User: An arginine projects from a helix of the Pseudomonas phage tail assembly protein, at a site made mostly of acidic and nonpolar residues. What suits a minibinder here?

The target sequence is MSDLSSSRVLNLDGREIIVRELTVAGVRQMLMPDATDDVVGAALFEEVRLVDLQRMTSLSTEDVESLRPSQLRQVLDACREMNRDFFAMLARLASIQGKR

The starting binder is GERERERERQEAGNIAVYLFRMKAVKMFHKMLEALADGDKSEGFRLLGDFADYYKESVREHAVNEQDKKLYRRVFLMFKKAFLKEAAQ

Modelled complex:
């Protein structure tokens, strides 16, 4: 497969999850304010909300509810690989503003 | 122009809200670690740090209005947990 692909497929318990590289418009959408759902969805992972994972992937809400945190961690890891520039940007900005 | 400056302000505000959420969640994970370790002193320190950061962030419009109830609820949940730990 071409290394120029903007997506990657994971197989988790027979579910095929597509992981995508965000477009610039997708990055802007990711940063837009929206209502925060419950505590689990907002805080299970330090890096992103569960809805943020859905925006970078083909995960449905059913998928999120049915998969274990360790499986969702694999999805997040793939998201970080596919979106290195996005996550690097966030880390840089957080380091500048959040210096402690 | 003026429209471009307004767009830049909106984007900066969106980024600030996103970064606040990221840091708040990291602080909550540290609070969970302090609870697991039974470290009450660290727990109360973290609660104080969050309260200061939250108040500053609200003043700077970096906290989404729709999320304020959630953050207050989570803060109170941790505060109760550390007070219960201290009472043992």
């Amino acid at each position: 497969m071409s290394d120029l692909s903007s997506s990657r497929v994971l197989n988790l318990d027979g579910r095929e999850i597509i992981v995508r590289e965000l477009t610039v418009a997708g990055v802007r959408q990711m940063l837009m304010p929206d209502a925060t759902d419950d505590v689990v969805g907002a805080a299970l992972f330090e890096e992103v909300r569960l809805v943020d994972l859905q925006r970078m992937t083909s995960l449905s809400t059913e998928d999120v509810e049915s998969l274990r945190p360790s499986q969702l961690r694999q999805v997040l890891d793939a998201c970080r690989e596919m979106n290195r520039d996005f996550f690097a940007m966030l880390a840089r900005l957080a380091s500048i503003q959040g210096k402690r | 122009g003026e429209r471009e400056r307004e767009r830049e302000r909106q984007e900066a505000g969106n980024i600030a809200v996103y970064l606040f959420r990221m840091k708040a969640v990291k602080m909550f994970h540290k609070m969970l670690e302090a609870l697991a370790d039974g470290d009450k002193s660290e727990g109360f320190r973290l609660l104080g740090d969050f309260a200061d950061y939250y108040k500053e962030s609200v003043r700077e419009h970096a906290v989404n209005e729709q999320d304020k109830k959630l953050y207050r609820r989570v803060f109170l949940m941790f505060k109760k947990a550390f007070l219960k730990e201290a009472a043992q």

Advisor: The binder's first helix runs from that arginine, target R28, to an acidic loop around target E46, while its third helix meets target A35, T36 and V39. All structures and effects on binding here are computed, so treat them as plausible estimates rather than measurements. The starting design is the current lead.

User: What does the binder mutation I15->V do? The isoleucine, in the first helix, only grazes target L31 and L93.

Advisor: Predicted binding is essentially unchanged, and the current lead stands. Valine grazes the same leucines, and binder Y18 gains a hydrogen bond to target D52. Such light contact probably makes one methyl group dispensable.

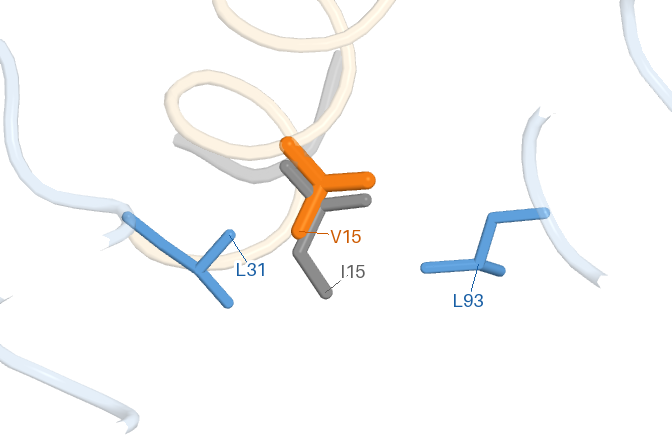
I15->V is shown near target L31 and L93, with the old side chain gray, the new one orange and target residues blue. In every panel, a dashed line is a polar contact in that particular model; the text follows the consensus of the predictions, so the two can differ.

User: And E11->R? This first-helix glutamate forms a salt bridge with target R28.

Advisor: It is predicted to weaken binding greatly. The mutant cannot be placed reliably, but replacing an attraction with two facing positive charges is the likely cause.

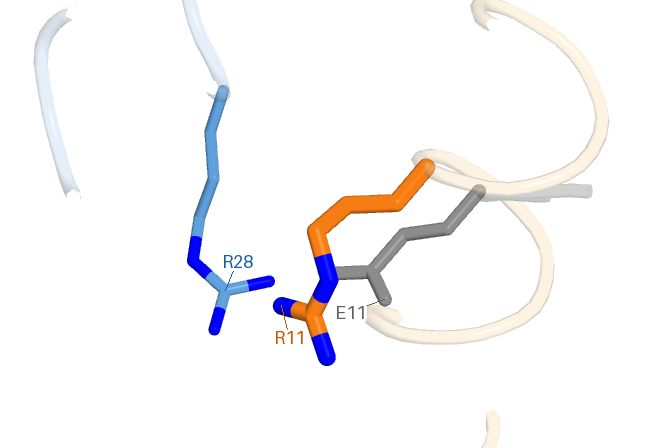
E11->R is laid onto the earlier design's pose beside target R28.

User: Further along, V25 rests against target A43 and E46. What about V25->K?

Advisor: Weaker binding is predicted, with no dependable pose. Lysine might seem to suit the nearby glutamate, but the space may only accommodate something compact and nonpolar.

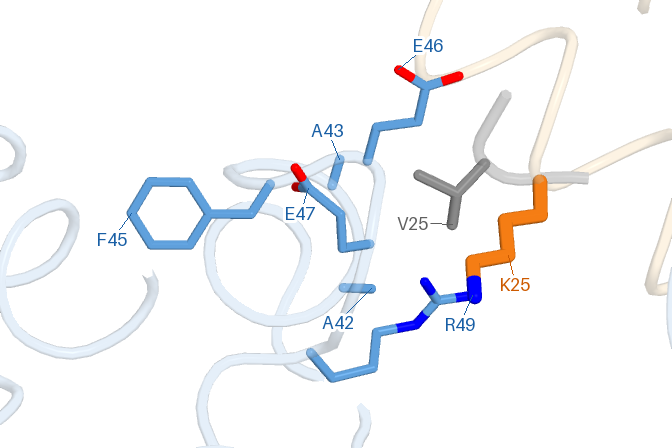
V25->K is shown with target A42, A43, F45, E46, E47 and R49.

User: What happens with M22->Q + K23->Y, in the same helix? M22 contacts target L90, and K23 has no steady partner.

Advisor: The pair is predicted to strengthen binding, and this mutant becomes the current lead. Q22 hydrogen-bonds to the backbone of target E47, while Y23 brushes target K99. The pose shifts: binder I15 settles against target L31, binder F28 meets target V39, and binder Y18 hydrogen-bonds to target D52. Binder R21 loses its salt bridge to that aspartate, and binder Q66 leaves target A35. Glutamine's amide plausibly suits the loop backbone, though neither mutation can be credited alone.

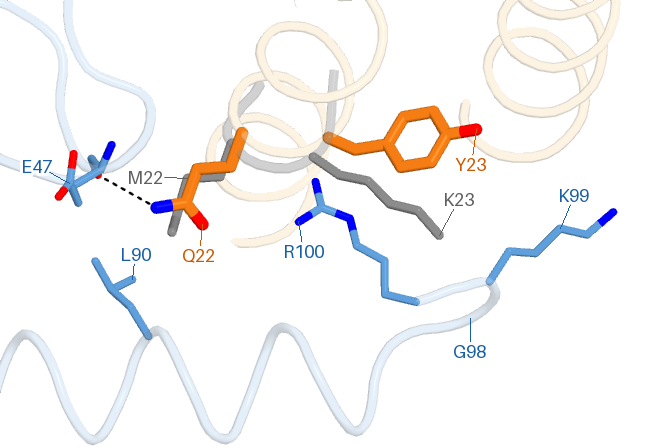
M22->Q + K23->Y is shown with target E47, L90 and K99.

User: Binder L19 lies against L93 and A94 on a target helix. How does L19->N fare?

Advisor: The mutation is predicted to weaken binding. Asparagine contacts and hydrogen-bonds to target Q97, but apparently that does not repay the lost hydrophobic contact. The bond from binder Y18 to target D52 also disappears.

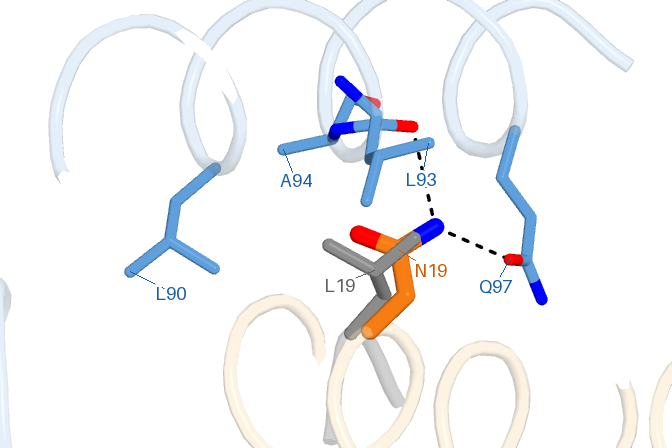
L19->N is shown with target L90, L93, A94 and Q97.

User: What about H29->W? This first-helix histidine hydrogen-bonds to the backbone of target A43, and both touches and hydrogen-bonds to target E46.

Advisor: Little change in binding is expected, so histidine stays. Tryptophan keeps only the bond to target A43. Both rings offer an NH donor, which may be what matters.

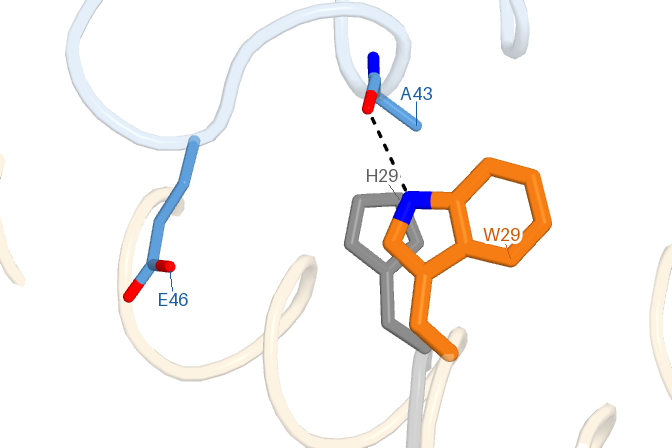
H29->W is shown beside target A43 and E46.

User: And H29->Y + M77->A? H29 has those same contacts, while M77, in the third helix, leans on target D37 and V39.

Advisor: Together they are predicted to weaken binding sharply, leaving the pose uncertain. Tyrosine may misplace the donor, and alanine removes most of methionine's contact surface, but their effects cannot be separated.

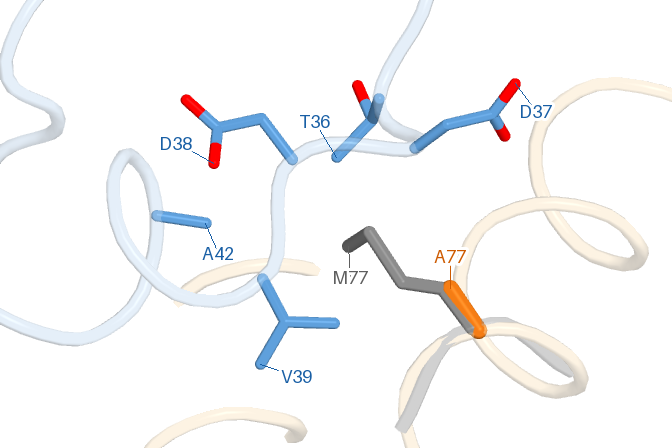
M77->A is shown with target T36, D37, D38, V39 and A42.

User: S41, in the binder's second helix, has no lasting target contact. What does S41->E do?

Advisor: It is predicted to strengthen binding and joins the current lead. Glutamate makes no lasting contact either, so the interface does not explain the gain.

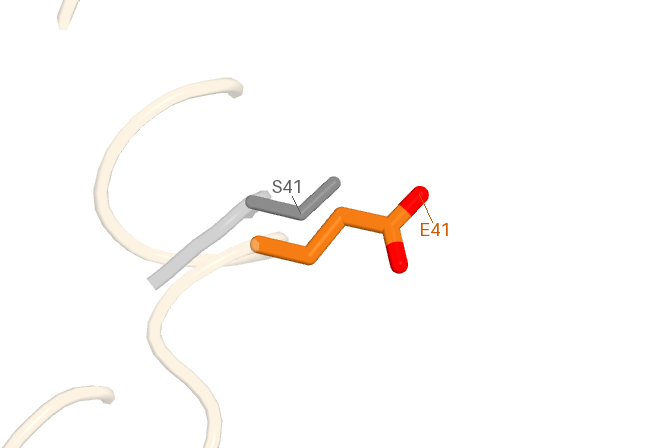
S41->E is shown with no target residue near enough to draw.

User: How about L70->N in the third helix? The leucine now sits against target P33.

Advisor: Predicted binding strengthens, making this mutant the current lead. Asparagine still meets the proline, and binder E11, K26 and F78 gain contacts with target R28, E46 and A42, respectively. The benefit may come from closer seating across the interface.

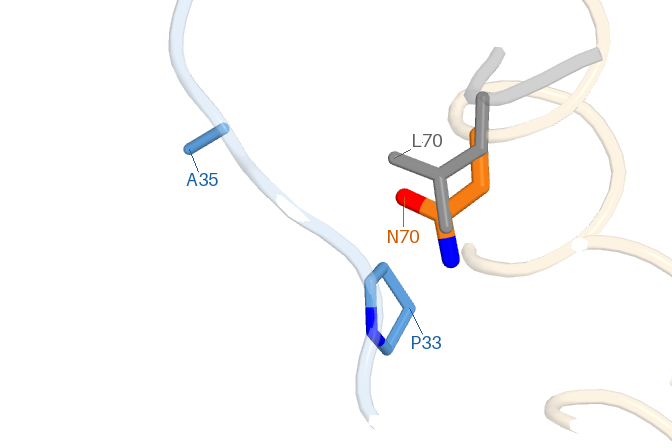
L70->N is shown near target P33 and A35.

User: Back in the first helix, Y18 nestles among target L31, R49, D52 and L90, hydrogen-bonding to the aspartate. What about Y18->R?

Advisor: Arginine is predicted to weaken binding. It forms a salt bridge with target D52, bonds to the backbones of target M30 and E47, and still touches L90, while the binder's third helix gains contacts. However, its charge lies near target R49, and binder E11 and R21 lose some contacts. An uncharged aromatic ring probably suits this mixed pocket better.

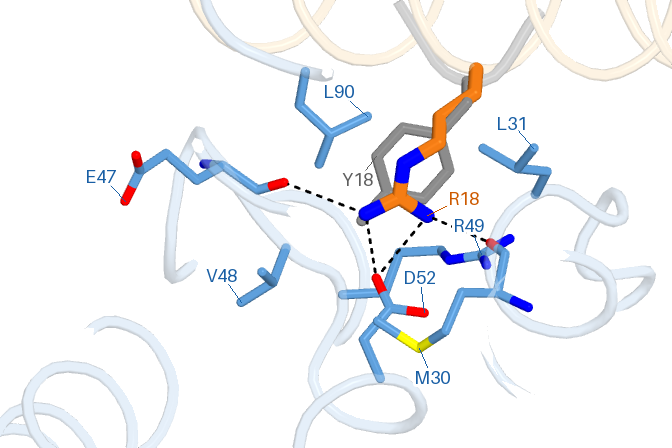
Y18->R is shown among target M30, L31, E47, R49, D52 and L90.

User: And Q22->R? The glutamine rests on target E47 and bonds to its backbone.

Advisor: Binding is expected to weaken. Arginine still touches target E47 but lacks the backbone bond, and binder Y18, R21 and F78 each lose contact area. Those losses seem to outweigh new bonds from binder R73 to target A35 and D37.

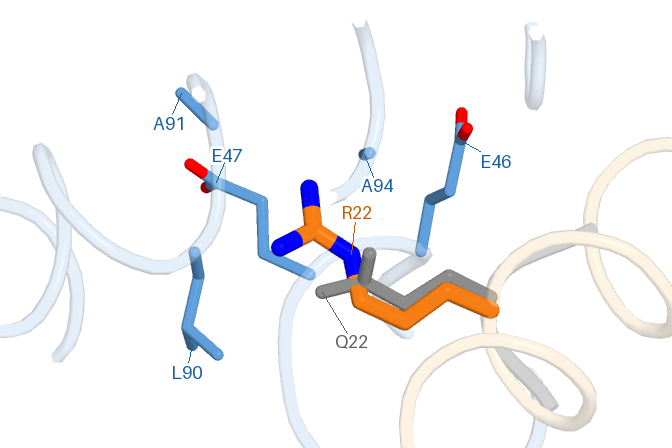
Q22->R is shown with target E46, E47, L90, A91 and A94.

User: What of Q22->S + F28->Y? Q22 holds target E47, and F28, also in the first helix, covers target V39 and A43.

Advisor: This combination is predicted to weaken binding. Serine bonds to the backbone of target E46 instead, tyrosine keeps phenylalanine's partners, and binder Y53 meets target K99. Serine may be too short to replace glutamine, or tyrosine's hydroxyl may suit the nonpolar patch poorly.

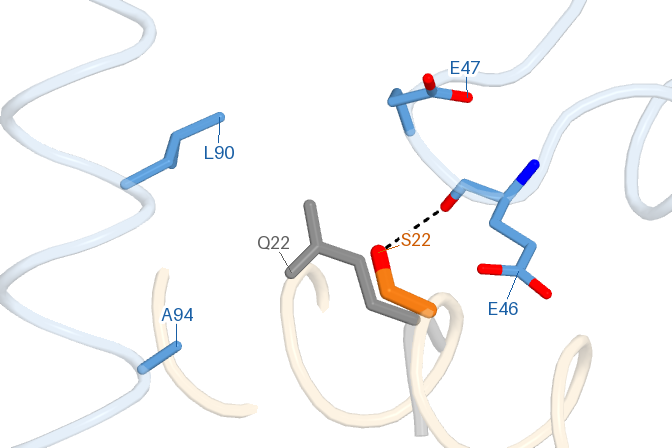
Q22->S is shown with target E46, E47, L90 and A94.

User: How does R21->M + F28->N fare? Binder R21 bonds to the backbones of target A42, E46 and E47, and lies against target V48 and R49 despite the like charge. F28 covers target V39 and A43.

Advisor: Much weaker binding is predicted. Methionine touches target A42 and R49 without those hydrogen bonds, asparagine scarcely reaches target A43, and binder E11, K26 and F78 lose contacts. Losing either the backbone bonds or the aromatic cover could be responsible.

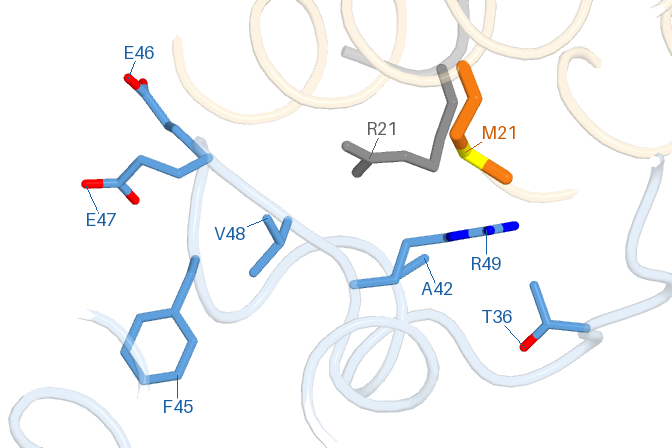
R21->M is shown with target A42, E46, E47, V48 and R49.

User: Binder K26 touches target E46 from the first helix. What does K26->R do?

Advisor: Predicted binding holds steady, so the current lead keeps lysine. Arginine retains the contact and adds a salt bridge, and binder Q22 also reaches target E46. Competition from water may leave that bridge worth little.

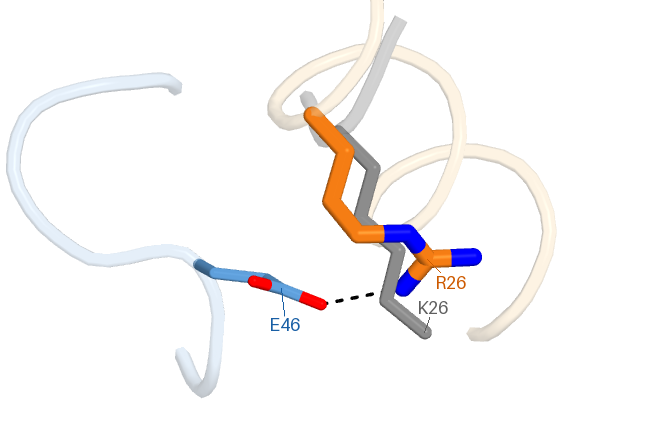
K26->R is shown beside target E46.

User: And R21->M + H61->W? R21 grips the target backbone as before, while H61, in the second helix, just skims target Q97.

Advisor: These mutations are predicted to weaken binding severely. Methionine again touches target A42 and R49 without backbone bonds, and tryptophan rests on target Q97. Binder H29 gains a bond to target E46, while binder Y18 and F78 lose contacts. Two large losses sharing R21->M suggest the arginine matters, though neither mutant isolates it.

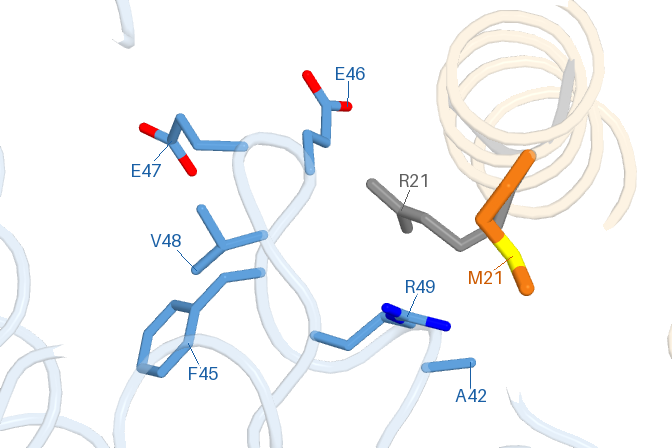
R21->M is shown with target A42 and F45 through R49.

User: What about H61->F alone, given histidine's faint contact with target Q97?

Advisor: It makes no appreciable difference to predicted binding and is not kept. Phenylalanine lies against target Q97, as tryptophan does. That tolerance points further toward R21->M as the problem in the previous mutant, although tryptophan is bulkier.

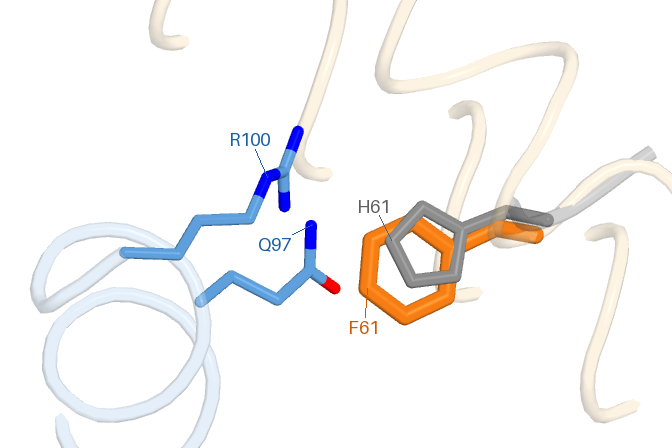
H61->F is shown near target Q97 and R100.

User: Which design comes out best overall?

Advisor: The current lead, carrying M22->Q + K23->Y + S41->E + L70->N, is predicted to bind far more strongly than the start.

Its sequence is GERERERERQEAGNIAVYLFRQYAVKMFHKMLEALADGDKEEGFRLLGDFADYYKESVREHAVNEQDKKNYRRVFLMFKKAFLKEAAQ

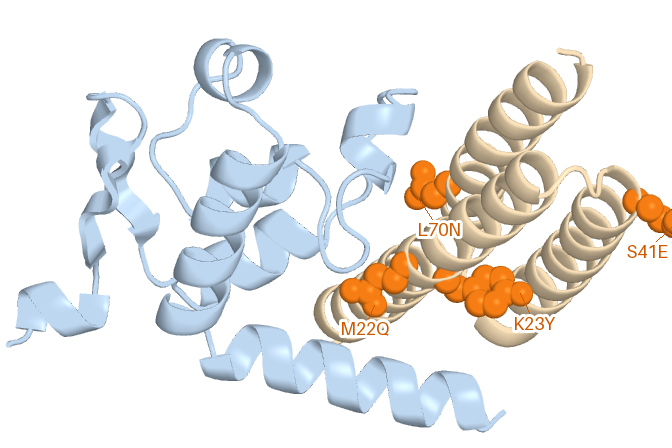
The whole final complex shows the target in pale blue, the binder in pale orange and side chains differing from the start as orange spheres.

User: So what does this target want from a binder?

Advisor: The predictions favor a first helix that combines backbone hydrogen bonds with nonpolar cover. Binder R21 and Q22 supply donors to the backbone around the target's acidic loop, and position 29 accepts histidine or tryptophan. Binder E11 offers a negative charge to target R28, and binder Y18 fills the pocket by target D52. Hydrophobic side chains appear to suit binder positions 19, 25 and 28. On the third helix, asparagine is favored over leucine at 70, while M77 and F78 cover the target around V39 and A43. Glutamate at binder position 41 helps for unclear reasons, and the evidence for positions 21, 23, 28 and 77 comes only from paired mutations.

The predictions disfavor positive charges at binder positions 11, 18, 22 and 25, however acidic the site looks, and trading the hydrophobic contact at 19 for a hydrogen bond.